A minibinder against a pyridoxamine 5'-phosphate oxidase domain protein

The starting design is a helical minibinder of 68 residues that sits mainly with its second helix against the target, a pyridoxamine 5'-phosphate oxidase N-terminal domain-containing protein from the Terrabacteria group. All structures and changes in binding described here are computed, not measured.

Target sequence: MTVPDESTPFGAQVARRLADEHVIWLTTLGADGTPQPNPVWFLWQDSTFLIYTMPAAKRLAHLARNPRVALNFNSTDTGGEVAVFTGTARVGEPVSAETVADYVRKYTQGFVDIKMTEDEFFQTYSTPIHITPDRLRGF

Starting design: SLSSEESMNLIEQLMDFFQKNPEFKAPMTKLVLLYGEIDFEDLDSEFSKKLMAEMLEIGKGAVEKAAQ

Predicted starting complex, target first:
């Protein structure tokens, strides 16, 4: 069964959010087991999240120890629009030129806002993380 | 000089102010990305200190630009 299941209203809504929203929360487990949620940019493609991070980021040490993660979007103010994924991360696998182009297309305005060229961005956030979800829950 | 905790507190105060004021959308976008890379398990690490210094420079620059 694919995640999200787009044959349901909830799954179709989540698929639109995966395409349109720019920030998701990624939770990794710290050395003592404490969950560490952080906001990240992401591209959803081929049933996989693609996230770029800095090579020195602590989340890479977290993932080397335990690749299990959670991801969630913000809810509404009163707790609606809940979407929570669990999944497994893979670090450092090459990203195709077509997928990089799609990531750049999604974040064209983002690069302007952060005053970085594409080259500067990928030189700084040079480590790809691929996350394959195994579960989605919410409403 | 500020301690790492004092630096993070100031950064979070700046981000709170910026998120309430739409003219700061661009610097806020950068600050959010850097915030997401911080090692909150160790704010005294060289990596965390470097990121916090960059975030403070961005925040100061944005405030100075708005005052012109």
């Amino acid at each position: 069964m694919t995640v999200p299941d787009e044959s349901t209203p909830f799954g179709a809504q989540v698929a639109r959010r995966l395409a349109d929203e720019h920030v998701i929360w990624l939770t990794t487990l710290g050395a003592d087991g404490t969950p560490q949620p952080n906001p990240v940019w992401f591209l959803w493609q081929d049933s996989t999240f693609l996230i770029y991070t800095m090579p020195a980021a602590k989340r890479l040490a977290h993932l080397a120890r335990n690749p299990r993660v959670a991801l969630n979007f913000n809810s509404t103010d009163t707790g609606g629009e809940v979407a929570v994924f669990t999944g497994t991360a893979r670090v450092g696998e090459p990203v195709s030129a077509e997928t990089v182009a799609d990531y750049v297309r999604k974040y064209t305005q983002g690069f302007v806002d952060i005053k970085m060229t594409e080259d500067e961005f990928f030189q700084t956030y040079s480590t790809p993380i691929h996350i394959t979800p195994d579960r989605l829950r919410g409403f | 000089s500020l301690s790492s905790e004092e630096s993070m507190n100031l950064i979070e105060q700046l981000m709170d102010f910026f998120q309430k004021n739409p003219e700061f959308k661009a610097p806020m976008t950068k600050l959010v990305l850097l915030y997401g890379e911080i090692d909150f398990e160790d704010l005294d690490s060289e990596f965390s200190k470097k990121l916090m210094a960059e975030m403070l420079e961005i925040g100061k620059g944005a405030v100075e630009k708005a005052a012109q």

Along helix 2, binder residues A26, T29 and K30 cover the target's D113 and I114. Binder L33 lies against target W41 and Y125, while V32 and Y35 meet target P39. Binder E37 hydrogen-bonds to target T53 and the M54 backbone and forms a salt bridge with R59. In the following loop, D39 and E41 reach target K58 and H62, respectively. From helix 3, F47 and L51 rest on target M54. Each variant is made from the best design so far, called the parent.

With K to Q at position 30, L to A at position 33 and F to E at position 47, predicted binding is severely impaired. The variant cannot be placed reliably on the target. Alanine removes most of the side chain that met target W41 and Y125, and glutamate brings charge to a nonpolar patch, but their separate effects are unknown.

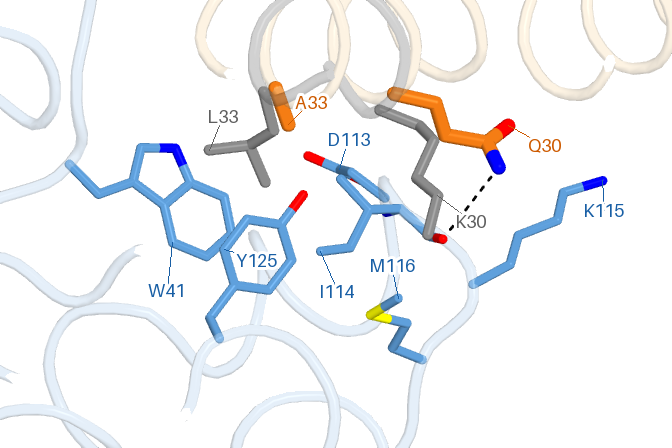
K to Q at position 30 and L to A at position 33 near target W41, I114 and Y125, with old side chains gray, new ones orange and target residues blue. Only one of the repeated predictions is pictured each time, with dashes for its possible hydrogen bonds; the description keeps to bonds found in a majority of the models.

The predicted effect of F to H at position 47 is favorable, and this variant becomes the parent. Phenylalanine touches target M54, A56 and A57, whereas the smaller, more polar histidine touches only A56. The contacts alone do not explain the gain.

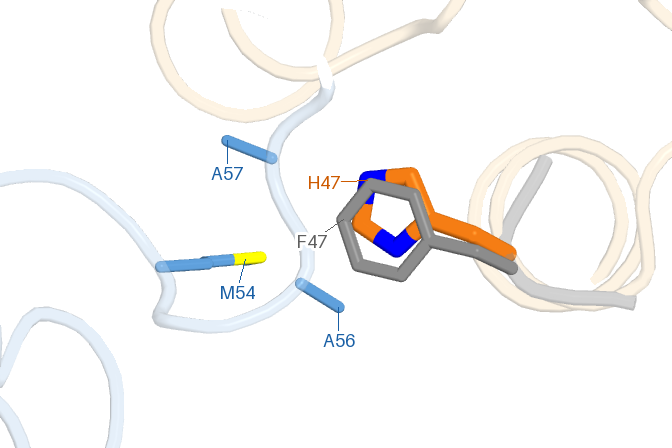
F to H at position 47 beside target M54, A56 and A57.

There is reason to expect that K to V at position 30 makes binding much weaker. Valine keeps the contact with target I114 and adds D113, but binder A26 loses D113, and T29 leaves both residues for target W41. The short, branched side chain may seat the helix differently.

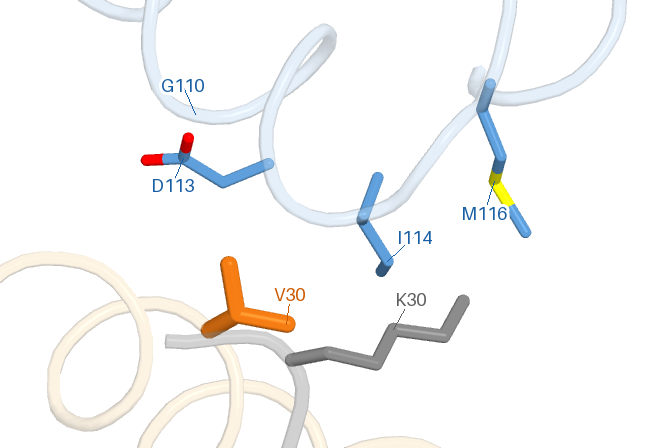
K to V at position 30 beside target D113 and I114.

Upon mutation of K to L at position 30, D to W at position 39 and H to M at position 47, the complex is predicted to form far less readily. The parent's residues meet target I114, K58 and A56, respectively. All three replacements are more hydrophobic, yet no dependable binding geometry emerges.

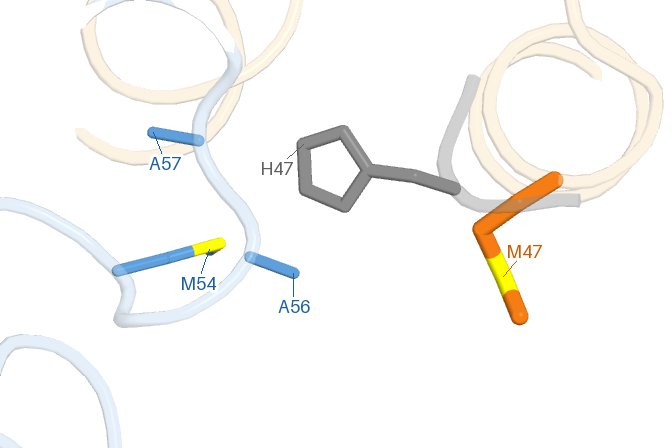
H to M at position 47, overlaid on the parent's pose near target M54, A56 and A57.

The variant with L to F at position 33, E to Q at position 37 and K to Q at position 65 shows greatly reduced predicted binding. Its placement is uncertain. Glutamine can hydrogen-bond but cannot replace the salt bridge from binder E37 to target R59, and phenylalanine may crowd target W41. Either could contribute.

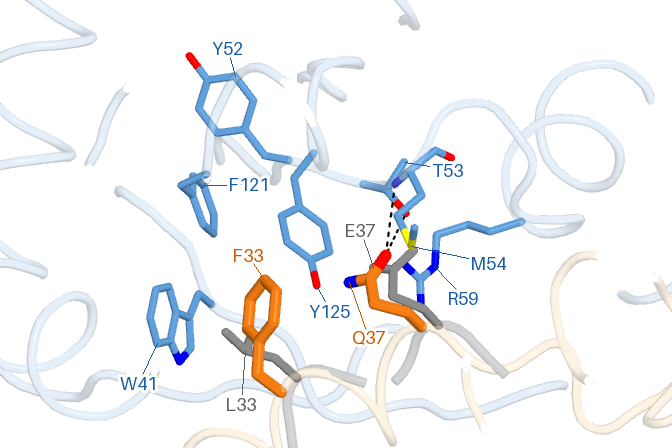
E to Q at position 37 and L to F at position 33 among target W41, T53, R59 and Y125.

Under K to R at position 30, G to L at position 36 and E to S at position 37, modelled binding is badly impaired. No trustworthy complex results. In the parent, both the G36 backbone and the E37 carboxylate engage target R59, so adding bulk at one and removing charge at the other plausibly disrupts that site.

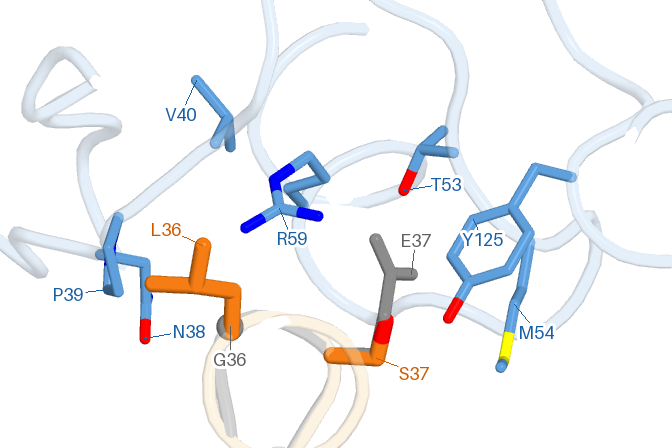
E to S at position 37 and G to L at position 36, overlaid on the parent's pose near target P39, T53 and R59.

The computed effect of K to Y at position 25, L to V at position 33 and E to L at position 41 is strongly unfavorable. The binder's position is unresolved. The mutations remove the groups that form a salt bridge with target D113 and hydrogen bonds with A31 and H62, and shorten the side chain facing target W41.

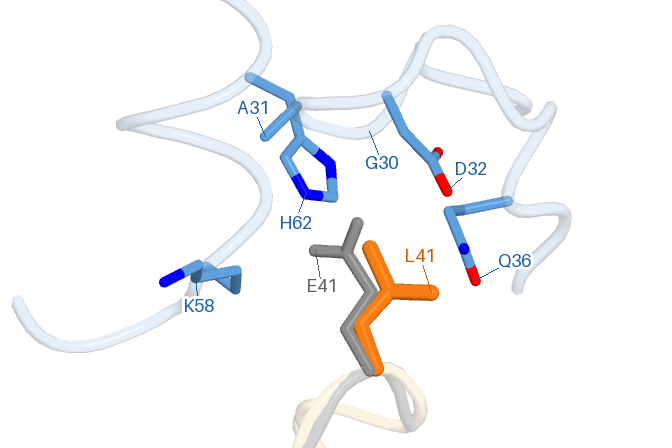
E to L at position 41, overlaid on the parent's pose near target A31, Q36 and H62.

Together, Y to F at position 35 and G to D at position 36 are expected to make binding much weaker. There is no reliable structure to inspect. Phenylalanine retains a ring for target P39, so suspicion falls more on replacing the glycine beside target R59, though neither mutation is tested alone.

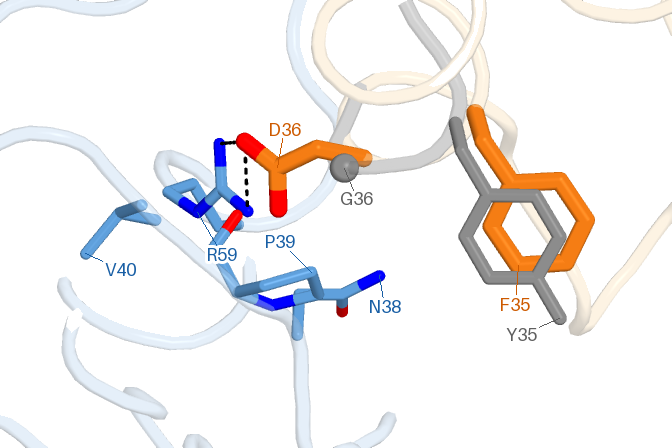
G to D at position 36 and Y to F at position 35 near target N38, P39 and R59.

With L to Y at position 34, D to Y at position 39 and E to N at position 41, the complex is expected to form much less readily. Its geometry is left in doubt. The loop loses two negative charges near target K58 and H62, while a large ring replaces a leucine that only grazes target M54 and Y125.

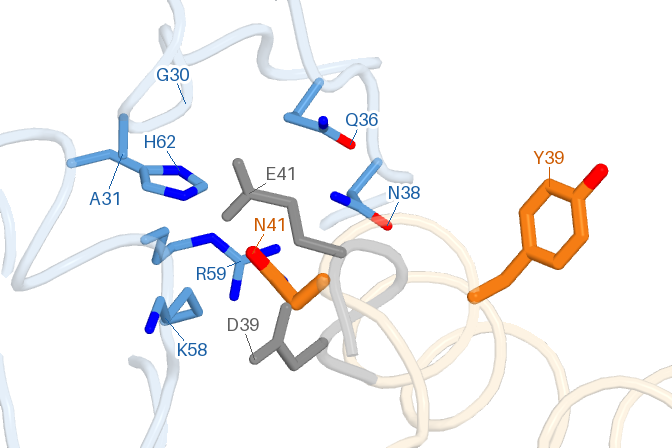
E to N at position 41 and D to Y at position 39, overlaid on the parent's pose near target Q36, K58 and H62.

The variant carrying P to R at position 27 and G to L at position 36 shows sharply reduced computed binding. It too lacks a credible placement. Binder P27 has no consistent target contact, which points toward crowding at position 36, although replacing proline could also reshape the helix.

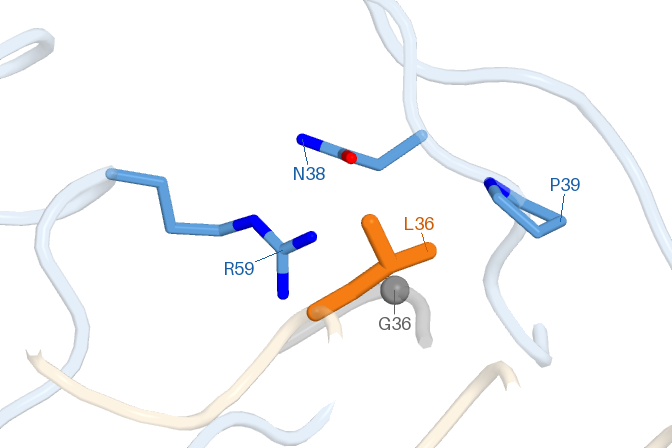
G to L at position 36 beside target N38, P39 and R59.

Predicted binding under E to K at position 41 is severely impaired, with no well-defined complex. The parent's glutamate hydrogen-bonds to target H62 and the A31 backbone, despite lying near the like charge of target D32. Lysine would remove that repulsion, but its side chain cannot accept hydrogen bonds and may be repelled by target K58.

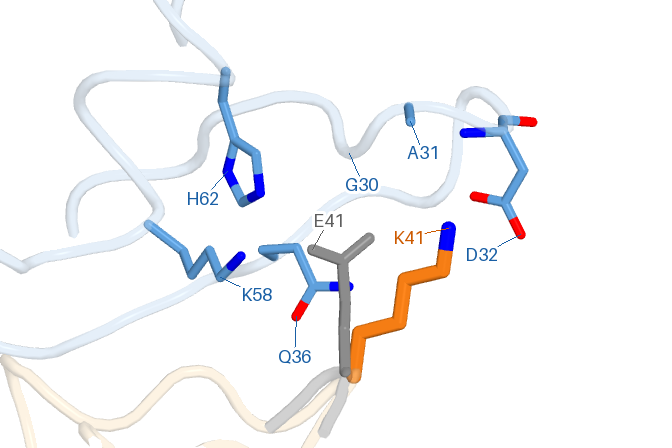
E to K at position 41 among target A31, D32, K58 and H62.

For A to H at position 26, the predicted effect is unfavorable. Histidine still lies against target D113 and adds a hydrogen bond to its backbone. The contacts do not explain the loss, although the bond may fail to repay the cost of shielding a polar ring from water.

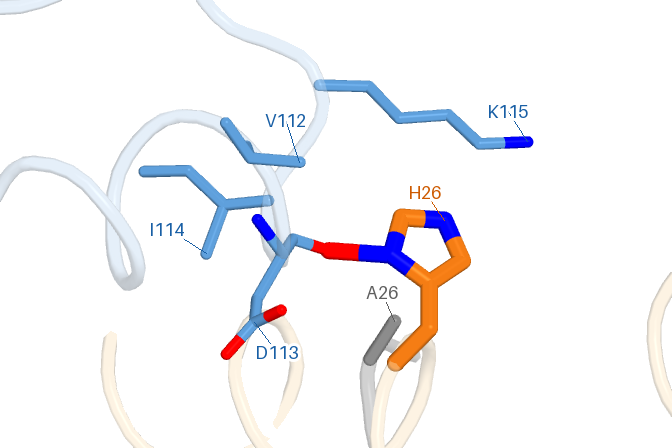
A to H at position 26 beside target D113 and I114.

There is reason to expect that D to Y at position 39 makes binding weaker. Aspartate touches only target K58, while tyrosine also reaches Q36, N38 and H62 and hydrogen-bonds to R59. However, binder E41 trades its hydrogen bond with target A31 for one with Q36. The rearranged loop, or the charge lost near K58, may outweigh the broader contact.

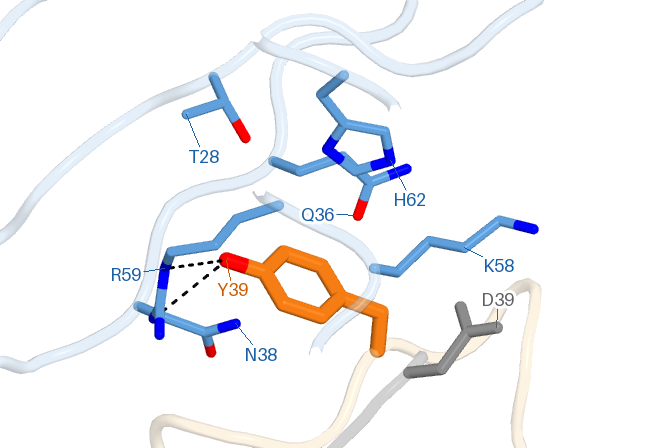
D to Y at position 39 among target Q36, N38, K58, R59 and H62.

The variant with D to E at position 16 and Y to W at position 35 shows improved predicted binding and becomes the parent. Position 16, in helix 1, makes no lasting target contact before or after. Tryptophan rests on target P39 as tyrosine does, and its larger face may cover the proline ring better, but the gain belongs to the pair.

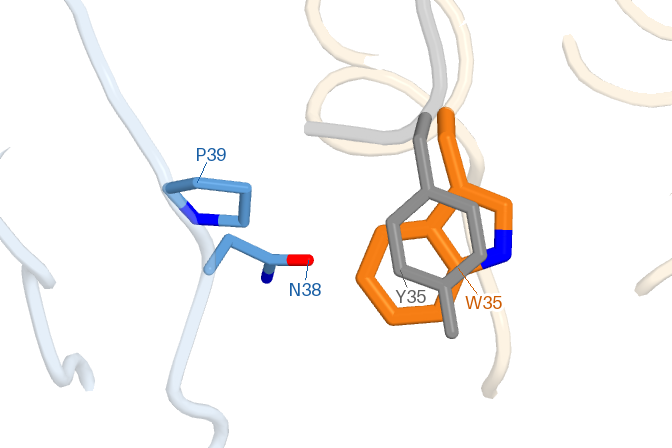
Y to W at position 35 beside target N38 and P39.

Under E to D at position 41, computed binding is greatly impaired. The hydrogen bonds to target A31 and H62 disappear, and aspartate merely brushes Q36. The charge is unchanged, which suggests that a side chain one methylene shorter reaches its partners poorly in this parent.

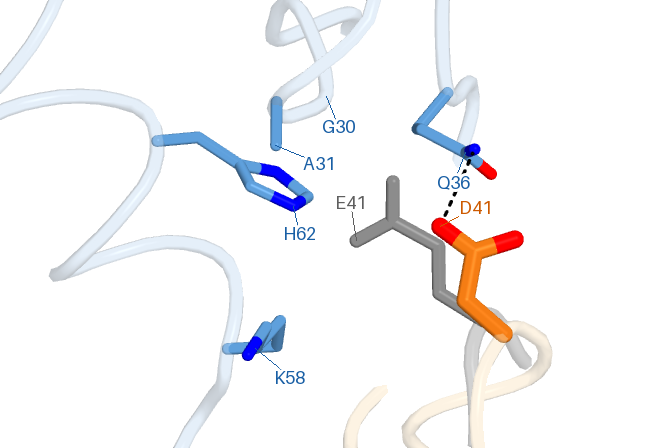
E to D at position 41 near target A31, Q36 and H62.

The predicted effect of E to D at position 41 combined with G to L at position 59 and K to E at position 65 is favorable, and all three pass into the new parent. Here binder D41 does meet target Q36 and hydrogen-bond to H62. Binder W35 gains target W25, binder D39 bonds to the target's K58 backbone, and binder L33 exchanges target I114 for Y125.

Neither new residue in helix 3 touches the target consistently. Leucine may stabilize the helix better than glycine, and replacing binder K65 removes a positive charge near target K115. One or both mutations appear to create a setting that accommodates D41.

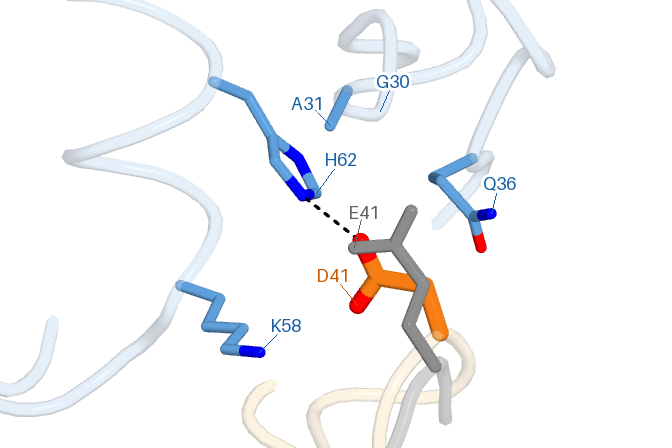
E to D at position 41 with target Q36, K58 and H62.

Changing L to Y at position 33 is expected to make binding much weaker. No convincing bound arrangement remains. Leucine fits against target W41 and Y125, where a rigid ring bearing a hydroxyl may be too large or too polar.

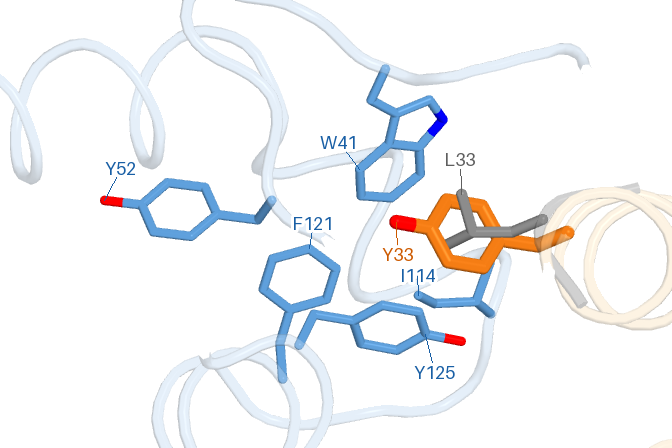
L to Y at position 33 among target W41, Y52, F121 and Y125.

Upon V to I at position 63, the complex is predicted to form about as readily, and the parent is retained. Neither side chain makes a persistent target contact, consistent with an extra methylene mattering little here.

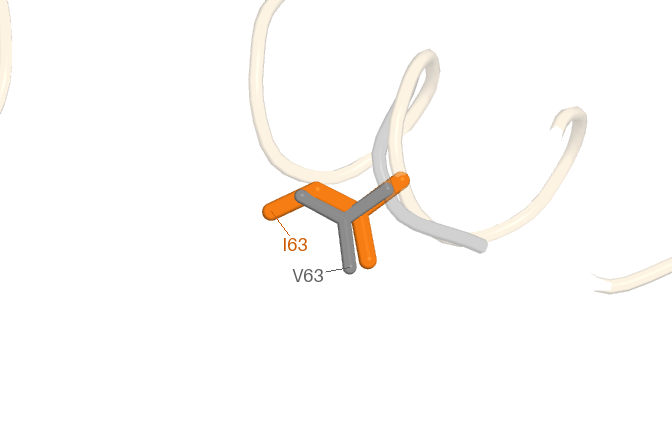
V to I at position 63, with no target residue near enough to draw.

The variant with T to M at position 29, K to W at position 30 and E to S at position 37 shows greatly reduced predicted binding. Methionine leaves target D113 and I114 for H22, W41 and Y107, and tryptophan spreads over target W41, I114, M116, F121 and Y125. Serine, however, loses the bonds to target T53, M54 and R59, and binder A26, W35 and D39 also give up contacts. The added hydrophobic contact apparently cannot make up for these losses, or itself displaces the helix.

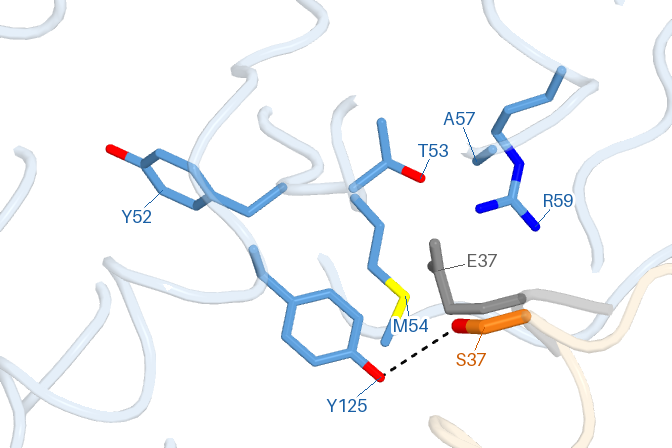
E to S at position 37 near target T53, M54, R59 and Y125.

The best design carries D to E at position 16, Y to W at position 35, E to D at position 41, F to H at position 47, G to L at position 59 and K to E at position 65. Its predicted binding is far better than that of the starting design, and its interface is modelled with confidence.

Final design: SLSSEESMNLIEQLMEFFQKNPEFKAPMTKLVLLWGEIDFDDLDSEHSKKLMAEMLEILKGAVEEAAQ

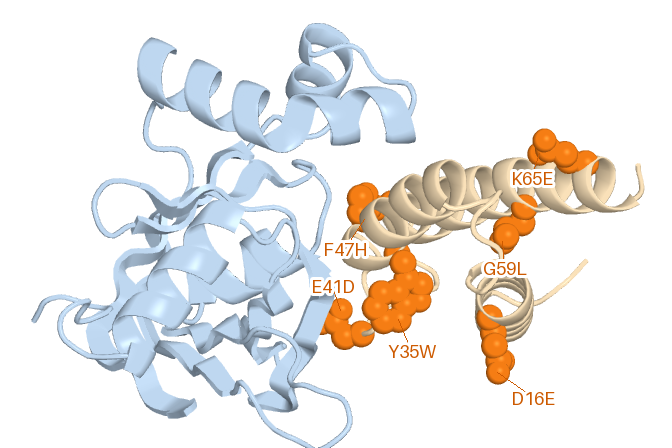
The whole final complex, with the target pale blue, the binder pale orange and side chains that differ from the start as orange spheres.

Against this target, the predictions favor a helix that joins a charged anchor to closely fitted nonpolar contacts. Binder E37 supplies the anchor at target T53, M54 and R59, with glycine beside it at position 36. Leucine at position 33 suits target W41 and Y125, and tryptophan at position 35 suits target W25 and P39. Binder A26, T29 and K30 remain the preferred cover for target D113 and I114. The evidence for positions 29, 35, 36 and 37 comes only from combined mutations.

Beyond that helix, the predictions favor an acidic loop, with binder D39 and D42 at target K58 and a carboxylate at position 41 that can reach target H62. Aspartate serves there only in the variant that also carries L59 and E65. Histidine is preferred to phenylalanine at position 47, where it joins binder L51 over target M54 in the final design. The changes to avoid are a bulky ring at position 26, 33 or 39, valine at position 30, lysine at position 41 and, probably, any replacement of G36 or E37, even when the variant gains contacts elsewhere.